Student: This site, on an ArnR1-like winged helix-turn-helix domain-containing protein from a Candidatus Bathyarchaeota archaeon, mixes greasy helical surface with lysine, arginine and glutamate. How can a nanobody cover the grease without stranding the charges?

The target is: MNSLRRQVRSRLSIIRDVLKCVKDEGKAPITRIMYGSRIPYDRLEPLLNELISKNILKRIENNGRKYYIITEKGNKLLNEIERFKNVLEKLGLEI

The starting nanobody is: QVQLVESGGGLVQAGGSLRLSCAVSGRTYGIKQLGWFRQAPGKEREFVAGILWSFGITYVADSAKGRFTISRDNAKNSVYLQMDSLKPEDTALYYCAAIALYDDDSPGVFGEFVYWGQGTQVTVSS

In silico complex, binder last:
């Protein structure tokens, strides 16, 4: 069913939405990221771990609660993703 | 300047696989994005897949999604297009292209693919 395509974001868009959410929150618990990015936990947690391993995000703990923050490298990546999406849109691609 | 050299094209049966390579040389420190494009006879050049050079994040066009994978070899300054489940409609001249930005004034077209290889032919027979 080709209409389902609009419900599945590219990996590029998924990463952009996660980073944007974390940046806008300043520091974000996973539940805020799930809501803001519309990504369920079982898909979001592995992605967050990958982004942490690449120093794009950091995880911090306050009072036993885990939060995610965007790094300077993460801000640079978010900017490059926005440029990449702009290039792809100029090429006529639906991101 | 950046130089791009494609290789790995050839003749393959439908359902088969090929791996294209793009060797990248020259002033590679300025590369931001690299992509694969293709052009079949009588058709416009179309984007196939792209990669953020420094971060390794990829995008694959819908016509190739699930069948093609773009990747980078950090040690070799090379980018690959793994093409699986090939179809006759994938027959085309495949180009590697790059967007680069340098600290000195770039020659003017931010956000466009301005560096191109000569292409490698892929022919898929039924």
């Amino acid at each position: 069913m080709n209409s389902l395509r609009r419900q599945v974001r590219s990996r590029l868009s998924i990463i952009r939405d996660v980073l944007k959410c974390v940046k806008d929150e300043g520091k974000a618990p996973i539940t805020r990221i799930m809501y803001g990015s519309r990504i369920p936990y079982d898909r979001l947690e592995p992605l967050l771990n990958e982004l942490i391993s690449k120093n794009i995000l950091k995880r911090i703990e306050n009072n036993g609660r885990k939060y995610y923050i965007i790094t300077e490298k993460g801000n640079k990546l978010l900017n490059e993703i926005e440029r990449f999406k702009n290039v792809l849109e100029k090429l006529g691609l639906e991101i | 300047q950046v130089q791009l050299v494609e290789s790995g094209g050839g003749l393959v049966q439908a359902g088969g696989s090929l791996r294209l390579s793009c060797a990248v040389s020259g002033r590679t420190y300025g590369i931001k994005q690299l992509g694969w494009f293709r052009q079949a006879p009588g058709k416009e050049r179309e984007f196939v897949a792209g990669i953020l050079w420094s971060f390794g994040i990829t995008y694959v066009a819908d016509s190739a999604k699930g069948r093609f994978t773009i990747s980078r070899d950090n040690a070799k300054n090379s980018v690959y297009l793994q093409m699986d489940s090939l179809k006759p409609e994938d027959t085309a001249l495949y180009y590697c292209a790059a967007i680069a930005l340098y600290d000195d004034d770039s020659p003017g077209v931010f956000g466009e693919f301005v560096y191109w290889g000569q292409g490698t032919q892929v022919t898929v027979s039924s």

Tutor: Every structure and binding outcome here comes from a prediction model, with nothing measured. Numbering runs sequentially along each chain, without an antibody scheme. Initially, the binder's CDR2 and framework cover nonpolar target residues including Leu77, Phe84, Leu88 and Leu91, while its Lys32 pairs with target Glu80. Each design puts replacements into the best binder so far, the template.

Student: What comes of p.Gln33Asn in CDR1 with p.Phe55Val in CDR2?

Tutor: Predicted binding is reduced. Binder residue 33 still meets target Phe84. Phe55 spans target Lys73, Leu77 and Glu80, whereas valine keeps only Leu77. That lost coverage may outweigh a new hydrogen bond from binder Ser54 to Glu80, though the replacements are not separated.

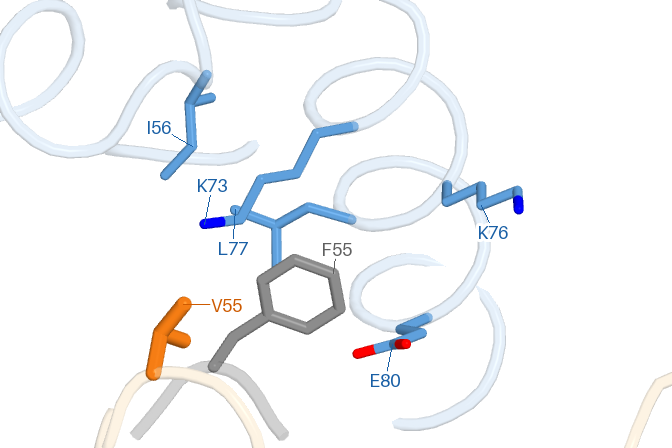
Replacement p.Phe55Val, old side chain gray and new orange, with target Lys73, Leu77 and Glu80 in blue. Dashes in these pictures mark polar contacts in a single prediction; some don't hold up in repeat predictions, and the text doesn't count them.

Student: And p.Tyr102Asn in CDR3?

Tutor: Predicted binding is essentially unchanged, so the template stays. Neither side chain holds a lasting contact with the target, which may explain the indifference.

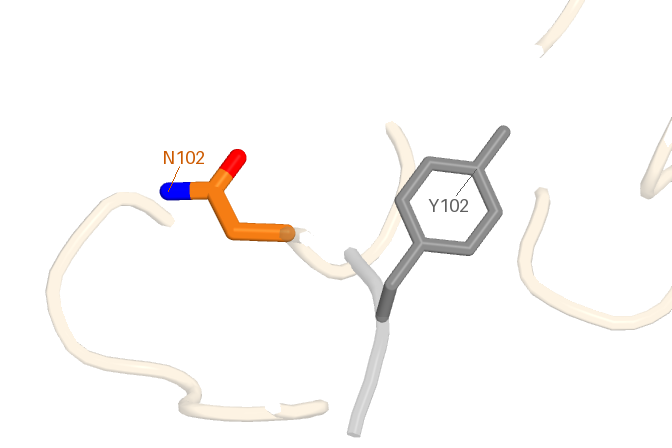
Replacement p.Tyr102Asn, with no target residue near enough to draw.

Student: What about p.Gln33Asn with p.Leu101Lys in CDR3?

Tutor: This design outperforms in silico and becomes the template. Binder Asn33 stays against target Phe84, and residue 101 engages the target neither before nor after. Nearby, binder Tyr102 now rests on target Arg83 and Val87, and binder Asp104 forms a salt bridge with Arg83. The benefit may come indirectly through loop shape, and neither replacement can claim it alone.

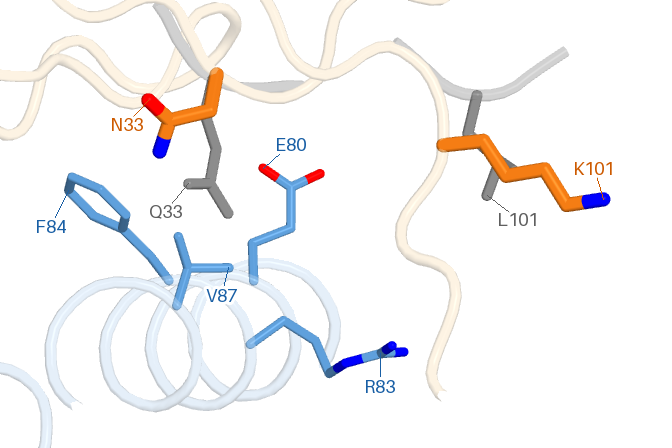
Replacements p.Gln33Asn and p.Leu101Lys, with target Glu80, Arg83, Phe84 and Val87.

Student: How does p.Leu52Ile in CDR2 fare?

Tutor: It is predicted to boost binding and is carried forward. In the template, leucine contacts only target Phe84; isoleucine adds Glu80 and Ile81. The two are equal in size, so branching nearer the backbone probably fits this helix face better. Binder Asp104 also gains a hydrogen bond to target Asn86.

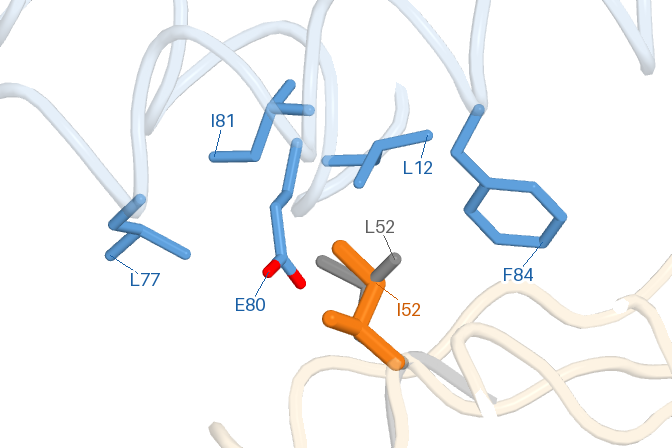
Replacement p.Leu52Ile, with target Glu80, Ile81 and Phe84.

Student: What follows from p.Val109Glu and p.Phe110Asn in CDR3?

Tutor: Predicted binding is much weaker. Binder Phe110 lies against target Leu91 and Val109 grazes it, but neither polar successor keeps hold. The nanobody shifts, and its Phe37 and Phe47 lose Leu91 too, suggesting that this leucine needs nonpolar company.

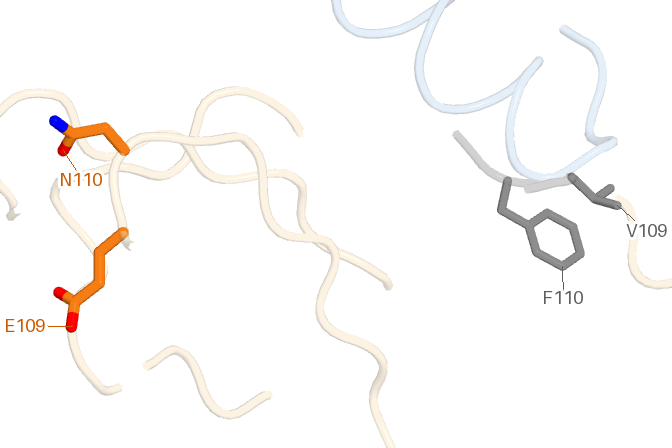
Replacements p.Val109Glu and p.Phe110Asn, the old binder overlaid on the new pose, with no target residue near enough to draw.

Student: And p.Ile52Val with p.Tyr102Phe?

Tutor: The pair underperforms badly in silico. Valine, one carbon shorter, keeps target Phe84 but loses Glu80 and Ile81. Phe102 gives up the tyrosine's contacts with target Arg83, Phe84 and Val87. Binder Asp104 loses its salt bridge, while binder Phe55 and Tyr59 leave Glu80 and Phe84 respectively. Either replacement could be responsible.

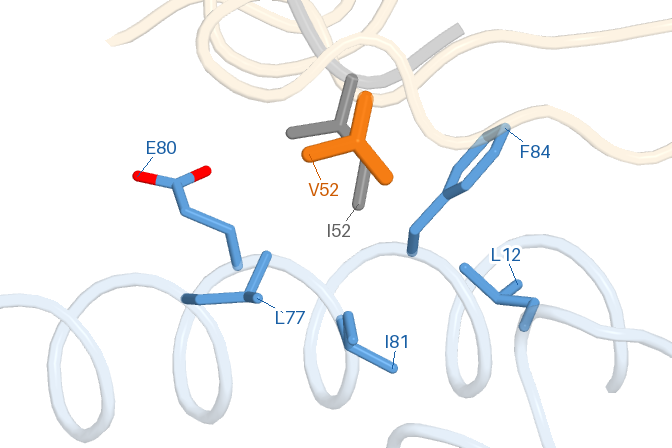
Replacement p.Ile52Val, with target Glu80, Ile81 and Phe84.

Student: What do p.Tyr102Pro and p.Phe110Leu do?

Tutor: Predicted binding is improved, and both enter the template. Proline drops the tyrosine's contacts, and residue 110 leaves target Leu91 to brush Arg83 and Val87. Binder Lys32 regains its salt bridge with target Glu80, but otherwise the contacts explain little. Binder Phe55, Tyr59 and Asp104 suffer the same losses as in the previous design, hinting that Val52 is the trouble there.

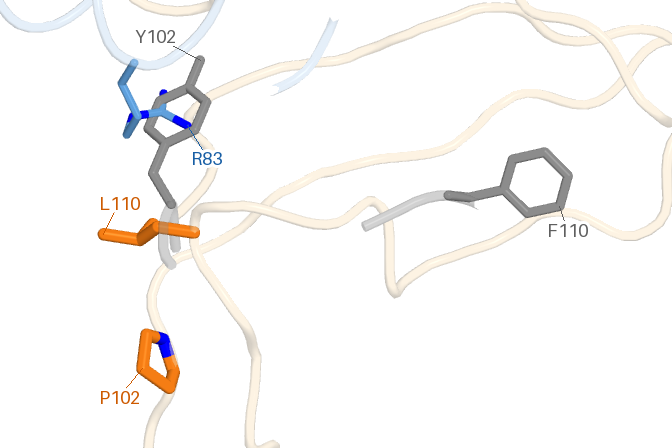
Replacements p.Tyr102Pro and p.Phe110Leu, the old binder overlaid on the new pose, with target Arg83.

Student: What about p.Ile57Val in CDR2?

Tutor: Predicted binding is about the same, and the template keeps isoleucine. Residue 57 trades target Ile15 for Leu77, plausibly an even exchange of nonpolar partners, and binder Phe55 picks up target Ile56.

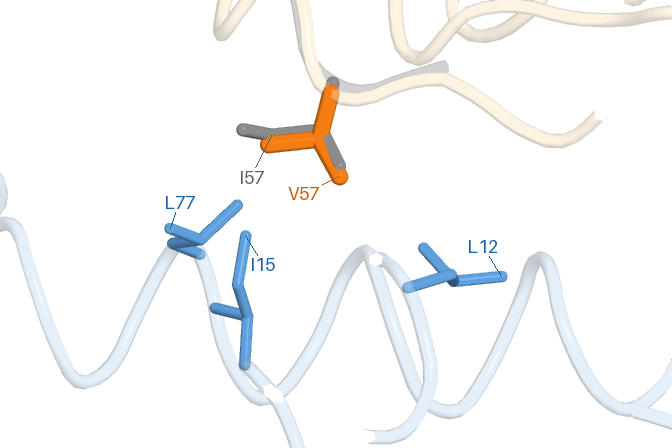
Replacement p.Ile57Val, with target Leu12, Ile15 and Leu77.

Student: And p.Gly50Arg with p.Tyr59His, in the same loop?

Tutor: They are predicted to diminish binding sharply. No reliable arrangement of the complex emerges, so new contacts cannot be read. In the template, Gly50 just reaches target Phe84, and Tyr59 covers target Ser10, Leu88 and Ile95. Arginine may crowd a nonpolar spot with bulk and charge, while histidine offers less greasy surface.

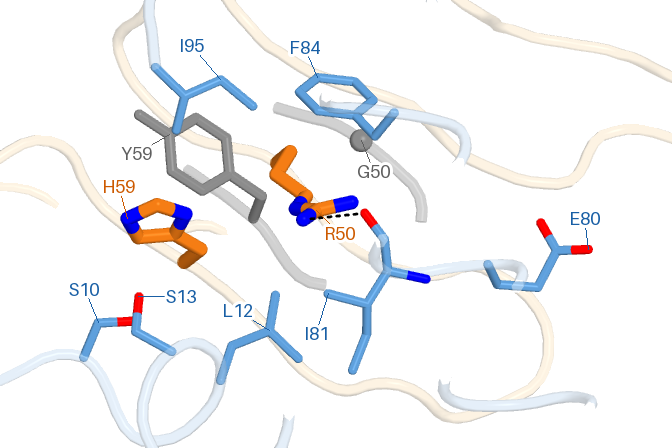
Replacements p.Gly50Arg and p.Tyr59His, with target Ser10, Leu12, Phe84 and Ile95.

Student: What does p.Tyr59Arg do alone?

Tutor: Predicted binding is far weaker. Arginine hydrogen-bonds to target Ser10 and the Ile95 backbone and touches Leu12, but abandons Leu88. The binder shifts, separating its Lys32, Phe47 and Phe113 from target Glu80, Leu91 and Val87 respectively. Added hydrogen bonds apparently cannot make up for a well-seated aromatic ring.

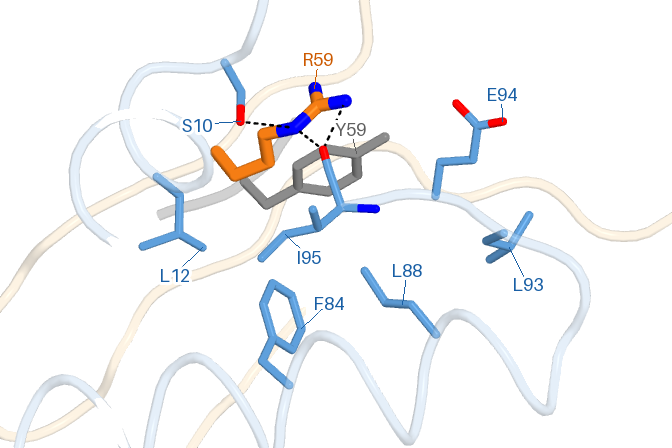
Replacement p.Tyr59Arg, with target Ser10, Leu12, Leu88 and Ile95.

Student: How about p.Lys32Gly with p.Phe55Ile?

Tutor: This design underperforms by a wide margin in silico. Glycine forfeits the lysine's salt bridge to target Glu80 and its contact with Arg83. Ile55 keeps target Leu77 but swaps Lys73 and Lys76 for Lys54 and Ile56. Both changes may hurt, despite gains such as a hydrogen bond from binder Ser54 to Glu80.

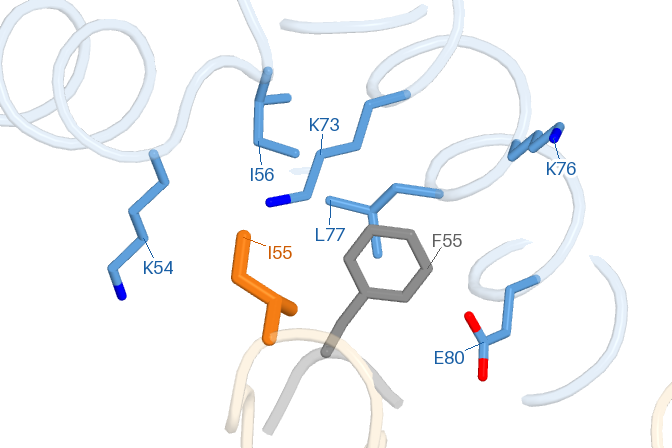
Replacement p.Phe55Ile, with target Lys54, Ile56, Lys73, Lys76 and Leu77.

Student: And p.Gly50Asp with p.Thr58His?

Tutor: Predicted binding is greatly reduced. Binder Gly50 and Thr58 lightly touch target Phe84 and Leu12, but the edited nanobody docks differently. Its Asp50 pairs with target Arg65 and hydrogen-bonds to Thr31, while its His58 skims target Thr31 and Met34. A carboxylate may be too costly to bury beside Phe84.

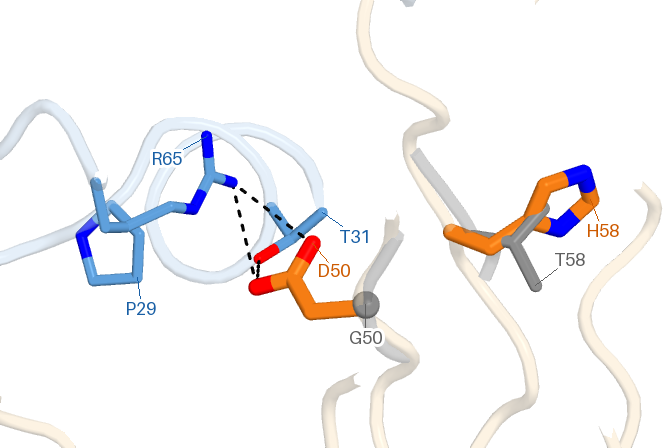
Replacements p.Gly50Asp and p.Thr58His, the old binder overlaid on the new pose, with target Pro29, Thr31 and Arg65.

Student: What happens with p.Ile52Ser and, in CDR3, p.Gly111Leu?

Tutor: They are predicted to diminish binding severely, and the binder's placement becomes uncertain. Serine lacks the hydrocarbon that Ile52 lays against target Glu80, Ile81 and Phe84, while leucine adds bulk where Gly111 grazes target Val87. Either might unseat the binder.

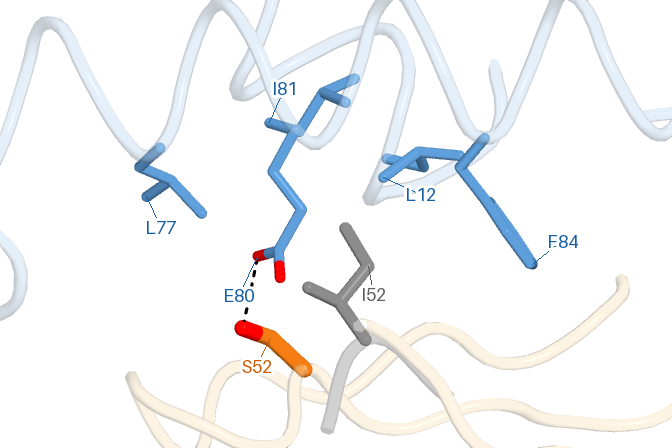
Replacement p.Ile52Ser, with target Glu80, Ile81 and Phe84.

Student: What about p.Phe55Ile with p.Ile99Asn in CDR3?

Tutor: Predicted binding is much weaker. Ile55 again leaves target Lys73 and Lys76 for Lys54 and Ile56. Binder Ile99 sits against target Val87, which polar asparagine scarcely reaches. Target Glu80 also loses its salt bridge to binder Lys32 and its contact with Ile52. Both Ile55 designs fare poorly, which casts suspicion on it without isolating it.

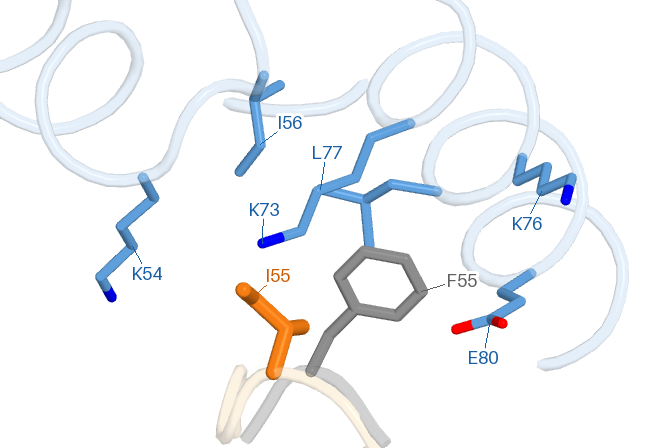
Replacement p.Phe55Ile, with target Lys54, Ile56, Leu77 and Glu80.

Student: And p.Phe55Trp with p.Thr58Val?

Tutor: The pair underperforms in silico. Tryptophan keeps target Lys73 and Leu77 but exchanges Lys76 for Ile56, and binder residue 58 still only brushes target Leu12. The larger ring may fit less neatly, though such modest contact changes leave the cause open.

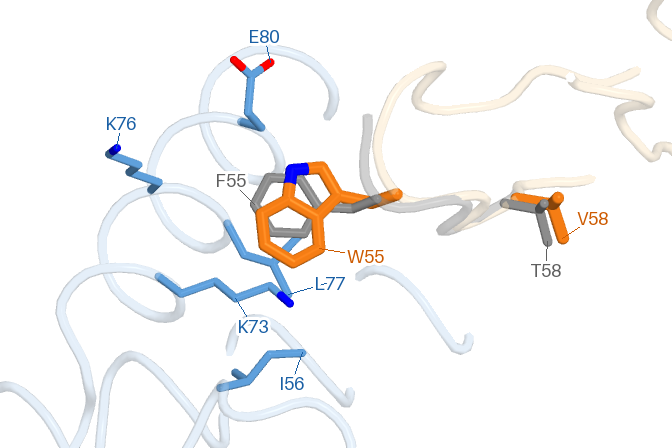
Replacements p.Phe55Trp and p.Thr58Val, with target Ile56, Lys73, Lys76 and Leu77.

Student: How do p.Ile52Pro and p.Phe55Met fare?

Tutor: Predicted binding is drastically reduced, with no trustworthy pose to inspect. The template's Ile52 and Phe55 together line the target helix from Lys73 to Phe84. Proline may distort CDR2, and flexible methionine may substitute poorly for a flat ring.

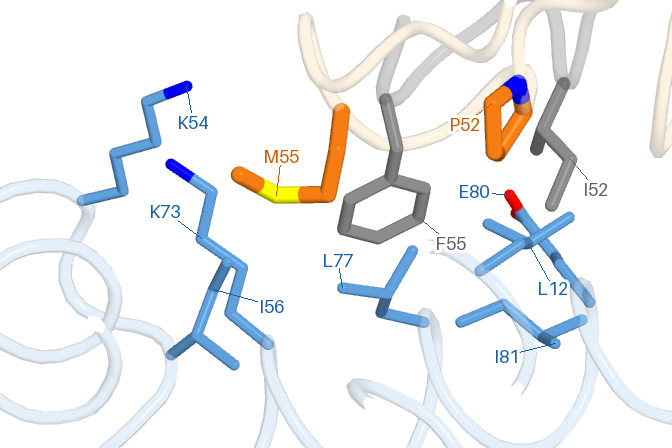
Replacements p.Ile52Pro and p.Phe55Met, with target Lys73, Leu77, Glu80 and Ile81.

Student: What of p.Tyr59Trp with p.Ile99Pro?

Tutor: In silico, this design underperforms heavily. Residue 59 moves from target Ser10, Leu88 and Ile95 to Leu12 and Phe84, and residue 99 lets go of target Val87. The binder slides, its Phe47 losing target Leu91. Extra ring bulk or a constrained CDR3 backbone could be the cause.

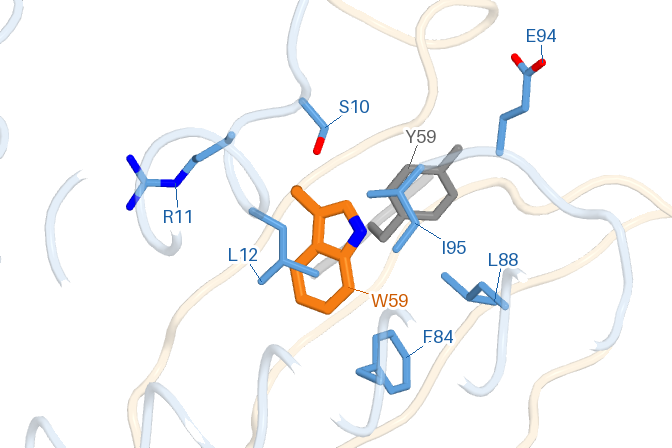
Replacement p.Tyr59Trp, with target Ser10, Leu12, Phe84, Leu88 and Ile95.

Student: And p.Lys32Ser with p.Asn33Ala?

Tutor: Predicted binding is weaker. Serine offers target Glu80 a hydrogen bond in place of the salt bridge and no longer reaches Arg83. Alanine keeps target Phe84 but lacks the asparagine's hydrogen bond to Arg83. New nonpolar contacts elsewhere seem not to repay these polar losses.

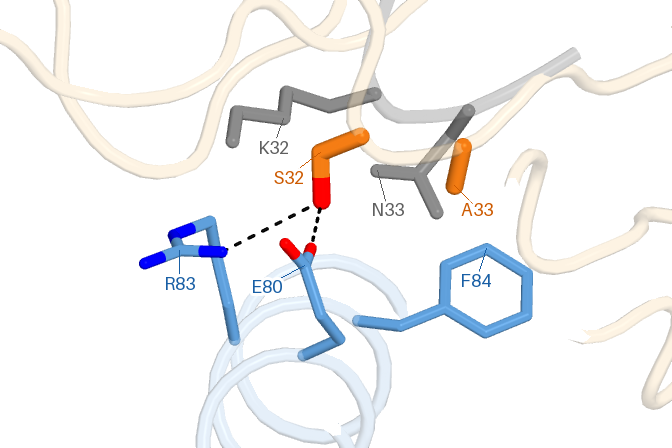
Replacements p.Lys32Ser and p.Asn33Ala, with target Glu80, Arg83 and Phe84.

Student: Which design is best overall?

Tutor: The template carrying p.Gln33Asn, p.Leu52Ile, p.Leu101Lys, p.Tyr102Pro and p.Phe110Leu. Its predicted binding is far stronger than the starting nanobody's, and its interface is modelled with confidence.

Its sequence is: QVQLVESGGGLVQAGGSLRLSCAVSGRTYGIKNLGWFRQAPGKEREFVAGIIWSFGITYVADSAKGRFTISRDNAKNSVYLQMDSLKPEDTALYYCAAIAKPDDDSPGVLGEFVYWGQGTQVTVSS

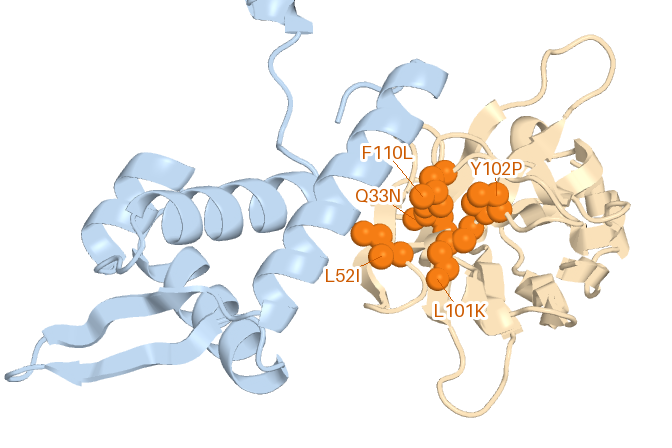
The whole final complex, target pale blue and binder pale orange, with side chains that differ from the start as orange spheres.

Student: So what does this target want from a binder?

Tutor: The predictions favor closely fitted nonpolar side chains, with polar partners for the neighboring charges. In CDR2, that means Ile52 against target Glu80, Ile81 and Phe84, Phe55 along target Lys73, Lys76 and Leu77, and Tyr59 over target Ser10, Leu88 and Ile95. Single replacements support the choices at 52 and 59, and suggest that 57 accepts isoleucine or valine.

The binder's framework Phe37 and Phe47 cover the patch around target Leu91, and its Ile99 and Phe113 cover target Val87. In CDR1, Lys32 supplies a positive charge for target Glu80, and Asn33 a hydrogen bond for target Arg83. Binder Lys101, Pro102 and Leu110 arrive in improved designs with little direct contact, so any contribution is probably indirect.

The predictions disfavor arginine at binder position 59. On the less certain evidence of paired replacements, they also disfavor charge at 50, smaller residues at 52, substitutes for Phe55, proline at 52 or 99, removal of Lys32, and polar side chains at 99, 109 and 110.